# Refining a helical minibinder against ESAT-6

The target is the type VII secretion system (Wss) protein ESAT-6 from Streptomycetaceae.

Target sequence: MADQGVTAKTSMLKRSFAEFFELRDMVDKISLEAKHINDMNLTVGGNDEIGKQYHKQVDEGTKNLTDLLRTIHATMLSVGENGEVLAATLDNANDQAGDIAKF

Starting binder: QSVAARIFFIMEFAAAIKRLYKLLKEYIVAAFLKLEKEVPPEDPKARTAIAIMKEILVKRLKKAQDELEDSMIELLEDIIEEEEKEKEKKKKR

This is the structural model for those sequences.
């Protein structure tokens, strides 16, 4: 009896986190769009100091988007699969954020 | 490359990336709201942990967007400054 209620709650949590896997696909598409824009700008932005800085910012922006979404998906998968891992994963995210409520 | 073309490409990239950050934020918030609805109300620690994770991720996303926008503004200012210098050089000839 209790096993079916726990299994249903776990399945609902897993389904909610499966939507984060679709975010990974969306992140890949977003990163490809930014890369295509960057590729065009490499041919037009110039090769002087301003052009190099522009190309660096585009590269860093694309990488930051991808890394952030990978972190989100990894965090949500851990919560959905292992509730006890949540505390450890949250501690890592809190260390990076610095000033969000102390735990 | 002309000054106008550089400004145009920088502004187009900034606008495209801003739209991507907005879309990502909307997906993150929607997914966390759905997760919050599925947590039992008698478990306030889990609900609080989920809300804090949402705040941390949204804050990191906004910080990354703000840093990119600041960098693009600096690039635009540098381009305008270089054009002013080139104009002054030509006047003094």
């Amino acid at each position: 009896m209790a096993d079916q209620g726990v299994t249903a709650k776990t399945s609902m949590l897993k389904r909610s986190f499966a939507e984060f896997f679709e975010l990974r696909d969306m992140v890949d598409k977003i990163s490809l769009e930014a890369k295509h824009i960057n590729d065009m700008n490499l041919t037009v932005g110039g090769n002087d100091e301003i052009g190099k800085q522009y190309h660096k910012q585009v590269d860093e922006g694309t990488k930051n988007l991808t890394d952030l979404l990978r972190t989100i998906h990894a965090t949500m998968l851990s919560v959905g699969e292992n509730g006890e891992v949540l505390a450890a994963t949250l501690d890592n995210a809190n260390d990076q954020a610095g000033d969000i409520a102390k735990f | 490359q002309s000054v106008a073309a550089r400004i145009f490409f920088i502004m187009e990239f900034a606008a495209a990336i801003k739209r991507l950050y907005k879309l990502l934020k909307e997906y993150i918030v929607a997914a966390f709201l759905k997760l919050e609805k599925e947590v039992p109300p008698e478990d306030p620690k889990a609900r609080t942990a989920i809300a804090i994770m949402k705040e941390i991720l949204v804050k990191r996303l906004k910080k990354a967007q703000d840093e990119l926008e600041d960098s693009m503004i600096e690039l635009l200012e540098d381009i305008i400054e270089e054009e002013e210098k080139e104009k002054e050089k030509k006047k003094k000839r």

All structures and shifts in binding described here are computed predictions, and none has been checked by experiment.

## 1. Ile17→Phe/Ile50→Tyr

The Ile17→Phe/Ile50→Tyr mutant is predicted to gain affinity over the starting binder. The starting design cannot be placed reliably on the target, whereas this one settles into a defined site. Its Phe17, on helix 1, lies against target Ala34, Ile37, Thr62 and Leu65, and its Tyr50, on helix 2, rests on target Val79. The rings probably cover these largely nonpolar surfaces better than isoleucine can, although their contributions cannot be separated. This mutant becomes the current lead.

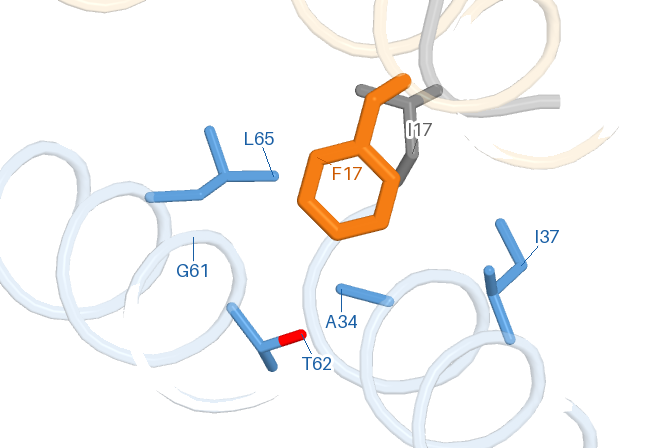
Ile17→Phe, with the old side chain in gray, the new one in orange, and target Ala34, Ile37, Gly61, Thr62 and Leu65 in blue. Here and below, any dashes link polar atoms that lie close in one sampled model; the discussion ignores those that don't recur across predictions.

## 2. Phe13→Thr/Arg60→Ser

Phe13→Thr/Arg60→Ser appears detrimental to predicted binding. In the current lead, Phe13 on helix 1 covers target Ile37, Asn41 and Val58, while Arg60 on helix 2 leans on target Leu68. Both replacements are short and polar, so they probably fall short of these surfaces. The mutant has no dependable binding mode and is dropped.

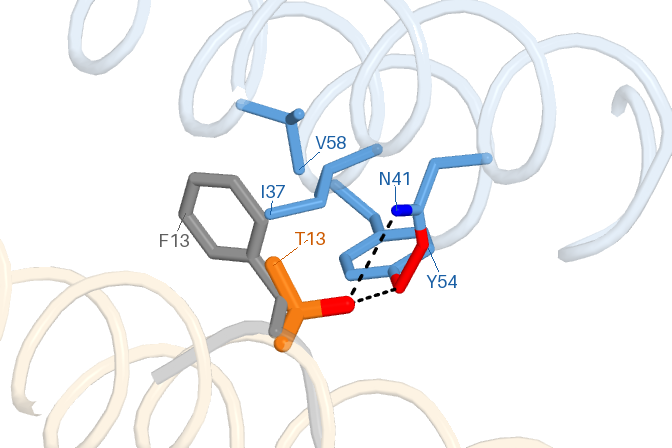
Phe13→Thr beside target Ile37, Asn41, Tyr54 and Val58.

## 3. Ala16→Gly/Glu82→Gln

Per the model, binding after Ala16→Gly/Glu82→Gln moves downward relative to the current lead. Binder Ala16 only grazes target Ile37, and binder Glu82 touches target Ile50. These modest contacts hardly explain why the mutant's placement becomes uncertain. Glycine may loosen helix 1, or the lost charge on helix 2 may matter. Neither mutation is kept.

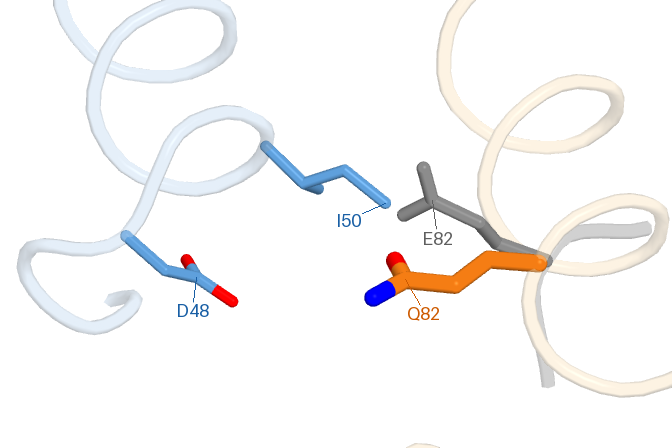
Glu82→Gln near target Asp48 and Ile50.

## 4. Arg19→Glu/Tyr21→Lys

The Arg19→Glu/Tyr21→Lys mutant is modelled as a far weaker binder than the current lead. Binder Tyr21 normally sits against target Leu65, where a charged lysine is probably a poor substitute. Binder Arg19 has no lasting contact with the target, so any effect of reversing its charge would presumably be indirect. No convincing complex emerges, and the lead stands.

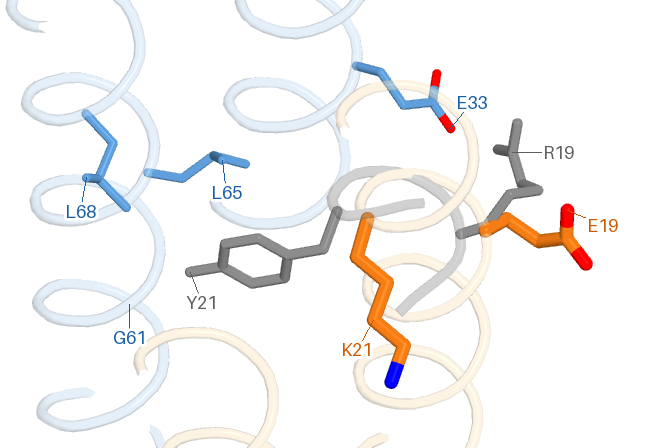
Tyr21→Lys and Arg19→Glu laid onto the earlier design's pose, with target Glu33, Gly61, Leu65 and Leu68.

## 5. Phe9→Leu/Tyr21→Phe

Relative to the current lead, Phe9→Leu/Tyr21→Phe makes the computed interaction much weaker. The lead's Phe9, early in helix 1, contacts target Val44 and forms a backbone hydrogen bond to target Tyr54. Leucine gives up that ring, while binder position 21, next to target Leu65, loses only a hydroxyl. Although both stay hydrophobic, the mutant no longer docks reliably and is discarded, suggesting that at least one site is chemically more selective.

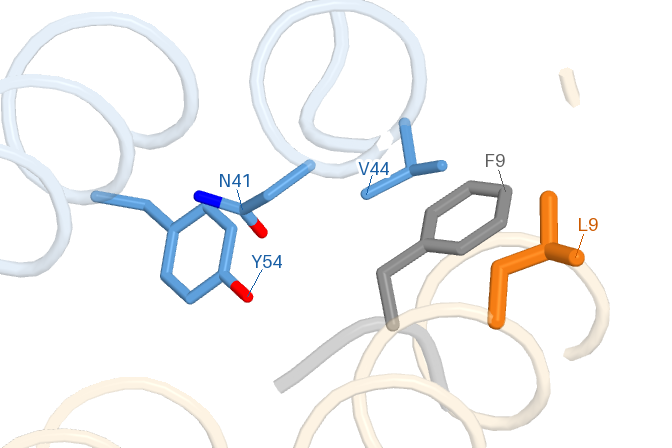
Phe9→Leu with target Asn41, Val44 and Tyr54.

## 6. Phe13→Tyr/Val39→Leu

For Phe13→Tyr/Val39→Leu, predicted binding is much higher. Binder Tyr13 retains the ring's contacts with target Ile37, Asn41 and Val58, and adds hydrogen bonds to the backbone of target Val58 and Thr62 and to the Thr62 side chain. In the binder's loop, Leu39 reaches target Phe17, where valine had no consistent partner.

Elsewhere, binder Gln1, Phe32 and Glu38 pick up target Gly46, Phe20 and Met12, respectively, while binder Leu57 leaves target Ile72 and binder Ser71 loses its hydrogen bond to target Gln57. A well-partnered hydroxyl and a longer hydrophobic reach could both contribute. Both mutations pass into the current lead.

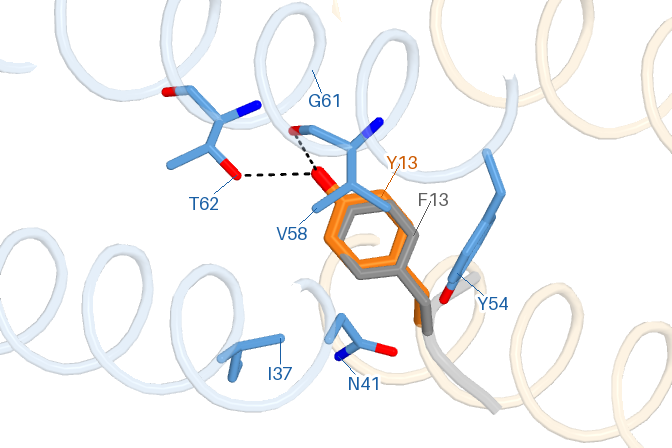
Phe13→Tyr among target Ile37, Asn41, Tyr54, Val58, Gly61 and Thr62.

## 7. Arg6→Tyr/Lys34→Arg

The Arg6→Tyr/Lys34→Arg mutant is expected to keep about the same affinity. Binder Arg6 forms a salt bridge with target Asp48, hydrogen-bonds to the target's Gly45 backbone and touches its Ile50. Tyrosine instead lies against target Gly45, Ile50, Gly51 and Tyr54, with hydrogen bonds to Asp48 and the Gly46 and Gly51 backbones. Binder Arg34 preserves lysine's salt bridge to target Glu19, but binder Gln1 and Glu82 lose target Gly46 and Ile50. The exchanges seem to cancel, and the lead is unchanged.

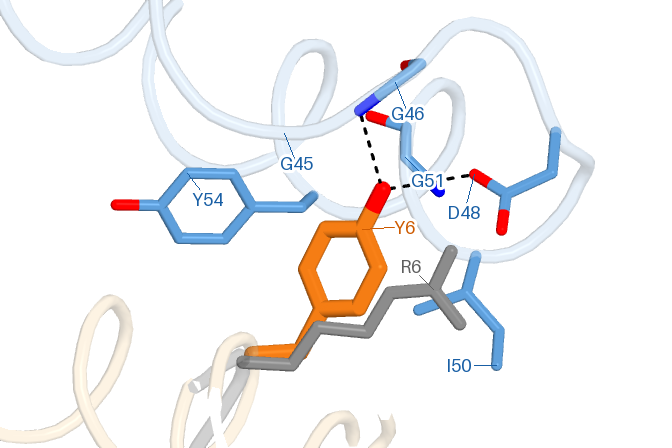
Arg6→Tyr with target Gly45, Gly46, Asp48, Ile50, Gly51 and Tyr54.

## 8. Leu35→Ile/Ile79→Lys

Leu35→Ile/Ile79→Lys appears highly detrimental to modelled binding. In the lead, Leu35 nestles against target Phe17 and Phe20, and Ile79 on helix 2 meets target Ile50. Isoleucine branches closer to the backbone and may fit the rings poorly, while lysine brings charge to a hydrophobic contact. Either could explain the loss of a well-defined complex, and neither is retained.

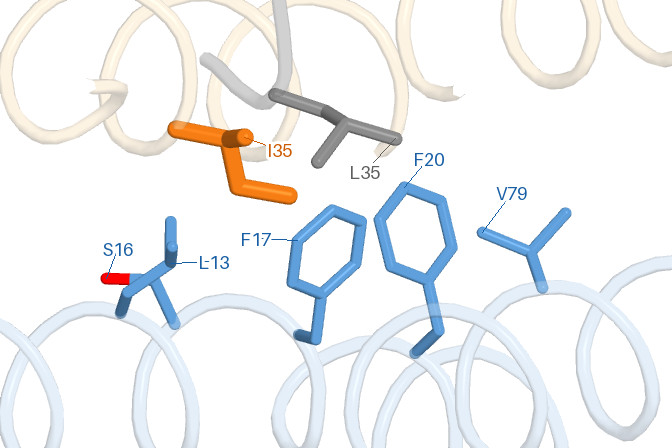
Leu35→Ile facing target Leu13, Ser16, Phe17, Phe20 and Val79.

## 9. Tyr21→Leu/Tyr50→Val

Per the model, binding after Tyr21→Leu/Tyr50→Val falls sharply below that of the current lead. Binder Leu21 merely brushes target Leu65, and Val50 gives up the tyrosine's hold on target Phe17 and Val79. Other losses include the packing of binder Phe9 against target Tyr54 and the bond from binder Tyr13 to the target's Thr62 backbone, although binder Glu38 gains a hydrogen bond to target Ser16. The smaller side chains apparently cannot span the gap, so both tyrosines stay.

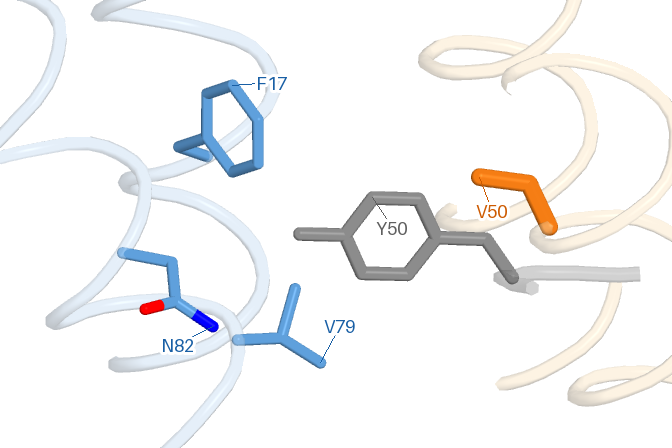
Tyr50→Val opposite target Phe17, Val79 and Asn82.

## 10. Leu20→Gln/Asp78→Glu

The Leu20→Gln/Asp78→Glu mutant is predicted to be a much weaker binder than the current lead. Binder Leu20 sits midway along helix 1, among target Ile30, Glu33, Ala34 and Leu65, where burying an amide is probably costly. Lengthening binder Asp78 could also disturb its hydrogen bond to target Gln53. The mutant finds no reliable position on the target and is set aside.

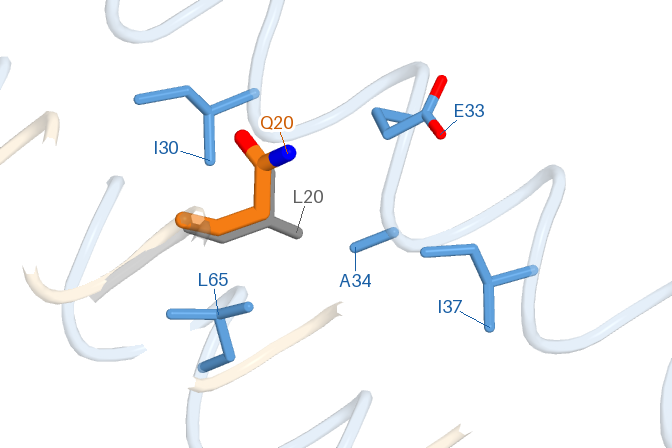
Leu20→Gln among target Ile30, Glu33, Ala34, Ile37 and Leu65.

## 11. Phe9→Thr/Tyr50→Glu

Compared with the current lead, Phe9→Thr/Tyr50→Glu makes the modelled interaction far weaker. The binder loses the ring that covers target Val44 and Tyr54 along with the one that covers target Phe17 and Val79. Threonine and glutamate are likely too polar and too small for these hydrophobic patches. The mutant's docking is uncertain, and the lead keeps both rings.

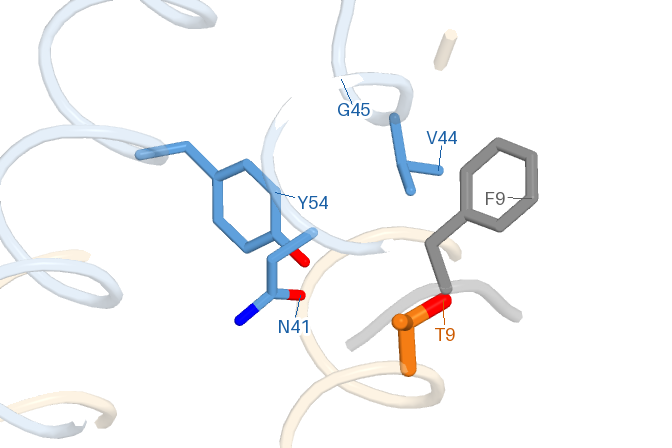
Phe9→Thr beside target Asn41, Val44, Gly45 and Tyr54.

## 12. Phe17→Leu/Ala31→Glu

For Phe17→Leu/Ala31→Glu, computed binding is much lower. Binder Leu17 loses target Ala34, Ile37 and Thr62 and scarcely reaches Leu65. Binder Glu31 adds target Leu23 to alanine's contact with target Phe20, but puts a negative charge near target Glu19. Helix 2 gains some packing, while binder Phe9, Tyr13 and Leu20 lose interactions. An underfilled site and charge repulsion are both plausible causes, and the mutant is rejected.

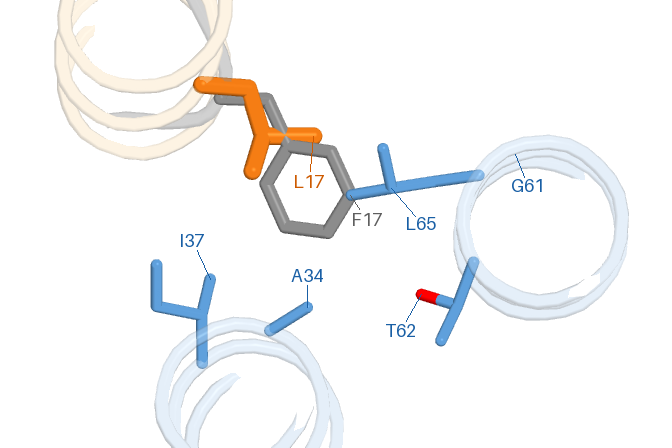
Phe17→Leu with target Ala34, Ile37, Gly61, Thr62 and Leu65.

## 13. Lys34→Leu/Glu82→Asp

The Lys34→Leu/Glu82→Asp mutant loses a great deal of predicted affinity. Binder Leu34 still touches target Glu19 but cannot form lysine's salt bridge, while binder Asp82 maintains the contact with target Ile50. Binder Ser71 regains its bond to target Gln57, and binder Gln1 leaves target Gly46. The missing salt bridge is the likeliest cause, consistent with arginine being tolerated there, though the shorter acid may share the blame. The lead is unchanged.

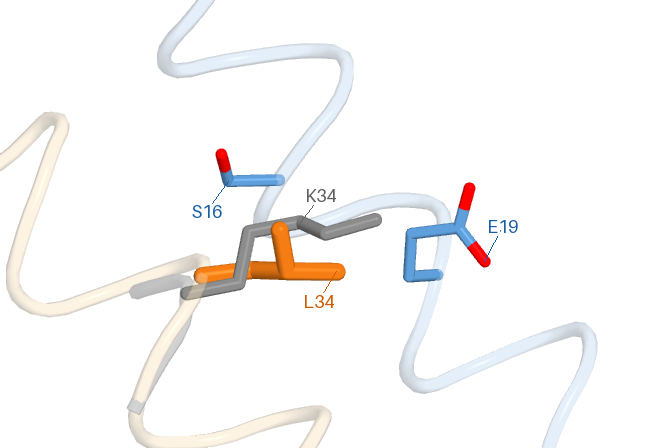
Lys34→Leu next to target Ser16 and Glu19.

## 14. Phe9→Trp/Ala31→Tyr

Phe9→Trp/Ala31→Tyr appears strongly detrimental to computed binding. Binder Trp9 keeps the contacts with target Val44 and Tyr54, but Tyr31 leaves target Phe20 for Met76 and Val79, hydrogen-bonding to the Met76 backbone. The binder shifts, and despite new contacts from its Leu23 and Tyr27, its Tyr13, Leu20 and Phe32 lose interactions with target Thr62, Ile30 and Phe20, respectively. The added bulk probably pushes helix 1 out of its seat. Neither mutation is carried forward.

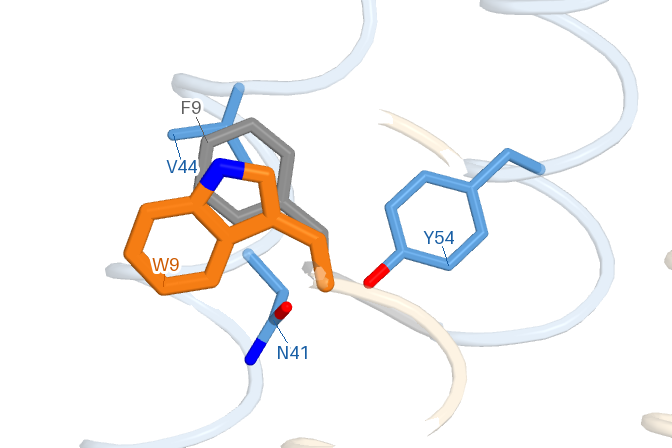
Phe9→Trp, with the old binder laid onto the new pose, beside target Asn41, Val44 and Tyr54.

## 15. Ile10→Val/Phe17→Tyr

Per the model, binding after Ile10→Val/Phe17→Tyr moves downward from the current lead. Binder Val10 still meets target Tyr54, and Tyr17 retains the ring's packing while adding hydrogen bonds to target Thr62 and the Ala34 backbone. The contacts do not explain this result. Stripping water from the hydroxyl may cost more than the bonds return, or valine may fit less snugly. The lead stands.

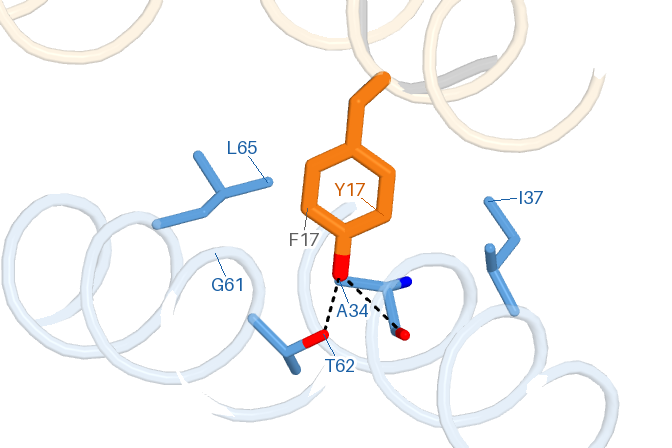
Phe17→Tyr against target Ala34, Ile37, Gly61, Thr62 and Leu65.

## 16. Tyr27→Arg/Glu38→Gln

The Tyr27→Arg/Glu38→Gln mutant is modelled as a stronger binder than the current lead. Both new residues keep their predecessors' partners: binder Arg27 lies along target Leu23 and Met26, and binder Gln38 against target Met12, Leu13 and Ser16. Binder Leu23 gains a contact with target Ile30, which offers only a partial explanation. Both mutations also add net positive charge, which may suit a target helix bearing acids such as Glu19. This mutant becomes the current lead.

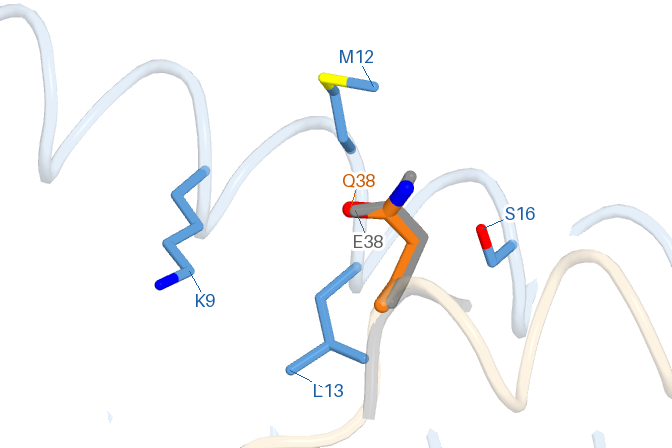
Glu38→Gln alongside target Lys9, Met12, Leu13 and Ser16.

## 17. Ser2→Gln/Leu35→Ala

Relative to the current lead, Ser2→Gln/Leu35→Ala makes the predicted interaction much weaker. Binder Leu35 fits against target Ser16, Phe17 and Phe20, whereas alanine packs against Phe20 alone and makes a backbone hydrogen bond to Ser16. Binder Gln2 just skims target Asp48, where serine had no stable partner. Peripheral contacts also rearrange, with binder Gln1 releasing target Gly45 and Gly46. A gap beside target Phe17 is the likely problem, and the mutant is dropped.

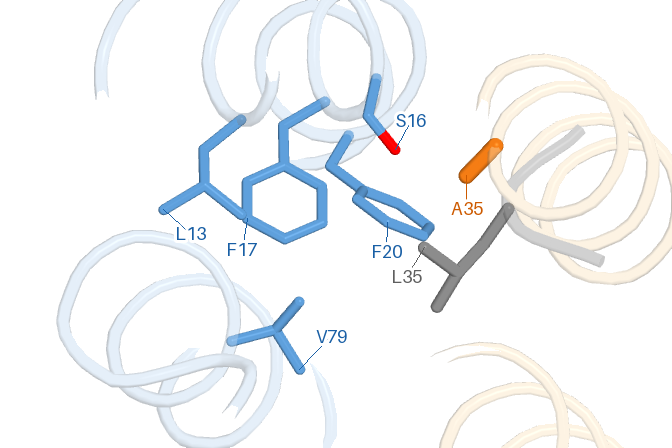
Leu35→Ala with target Leu13, Ser16, Phe17, Phe20 and Val79.

## The resulting design and what the target favors

The best design carries Phe13→Tyr/Ile17→Phe/Tyr27→Arg/Glu38→Gln/Val39→Leu/Ile50→Tyr. It is predicted to bind far better than the starting binder, with a confidently modelled interface.

Final binder: QSVAARIFFIMEYAAAFKRLYKLLKERIVAAFLKLEKQLPPEDPKARTAYAIMKEILVKRLKKAQDELEDSMIELLEDIIEEEEKEKEKKKKR

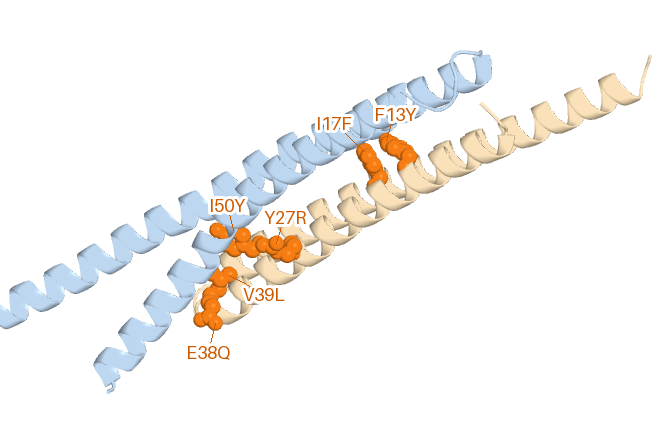
The whole final complex, with the target in pale blue, the binder in pale orange and side chains that differ from the start as orange spheres.

The predictions favor a largely hydrophobic stripe along binder helix 1, although mutations always came in pairs and each positional preference is an inference. Binder Phe9 covers target Val44 and Tyr54, while binder Tyr13 combines ring packing with hydrogen bonds around target Val58 and Thr62. Binder Phe17, Leu20 and Tyr21 cluster around target Leu65. Near the turn between the helices, binder Leu35, Leu39 and Tyr50 converge on target Phe17, which seems to call for leucine-sized or aromatic partners.

At the edges, the predictions favor a positive residue at binder position 34 to pair with target Glu19, a small one at 31, and arginine at 27 together with glutamine at 38. Binder position 6 appears to accept either arginine or tyrosine.

They disfavor shrinking the hydrophobic anchors, replacing them with charged or strongly polar residues, and putting bulk or negative charge at binder position 31. Even conservative swaps deserve caution, and extra hydrogen bonds guarantee nothing: a new hydroxyl accompanies a large predicted gain at binder position 13, but a predicted loss one helical turn away at 17.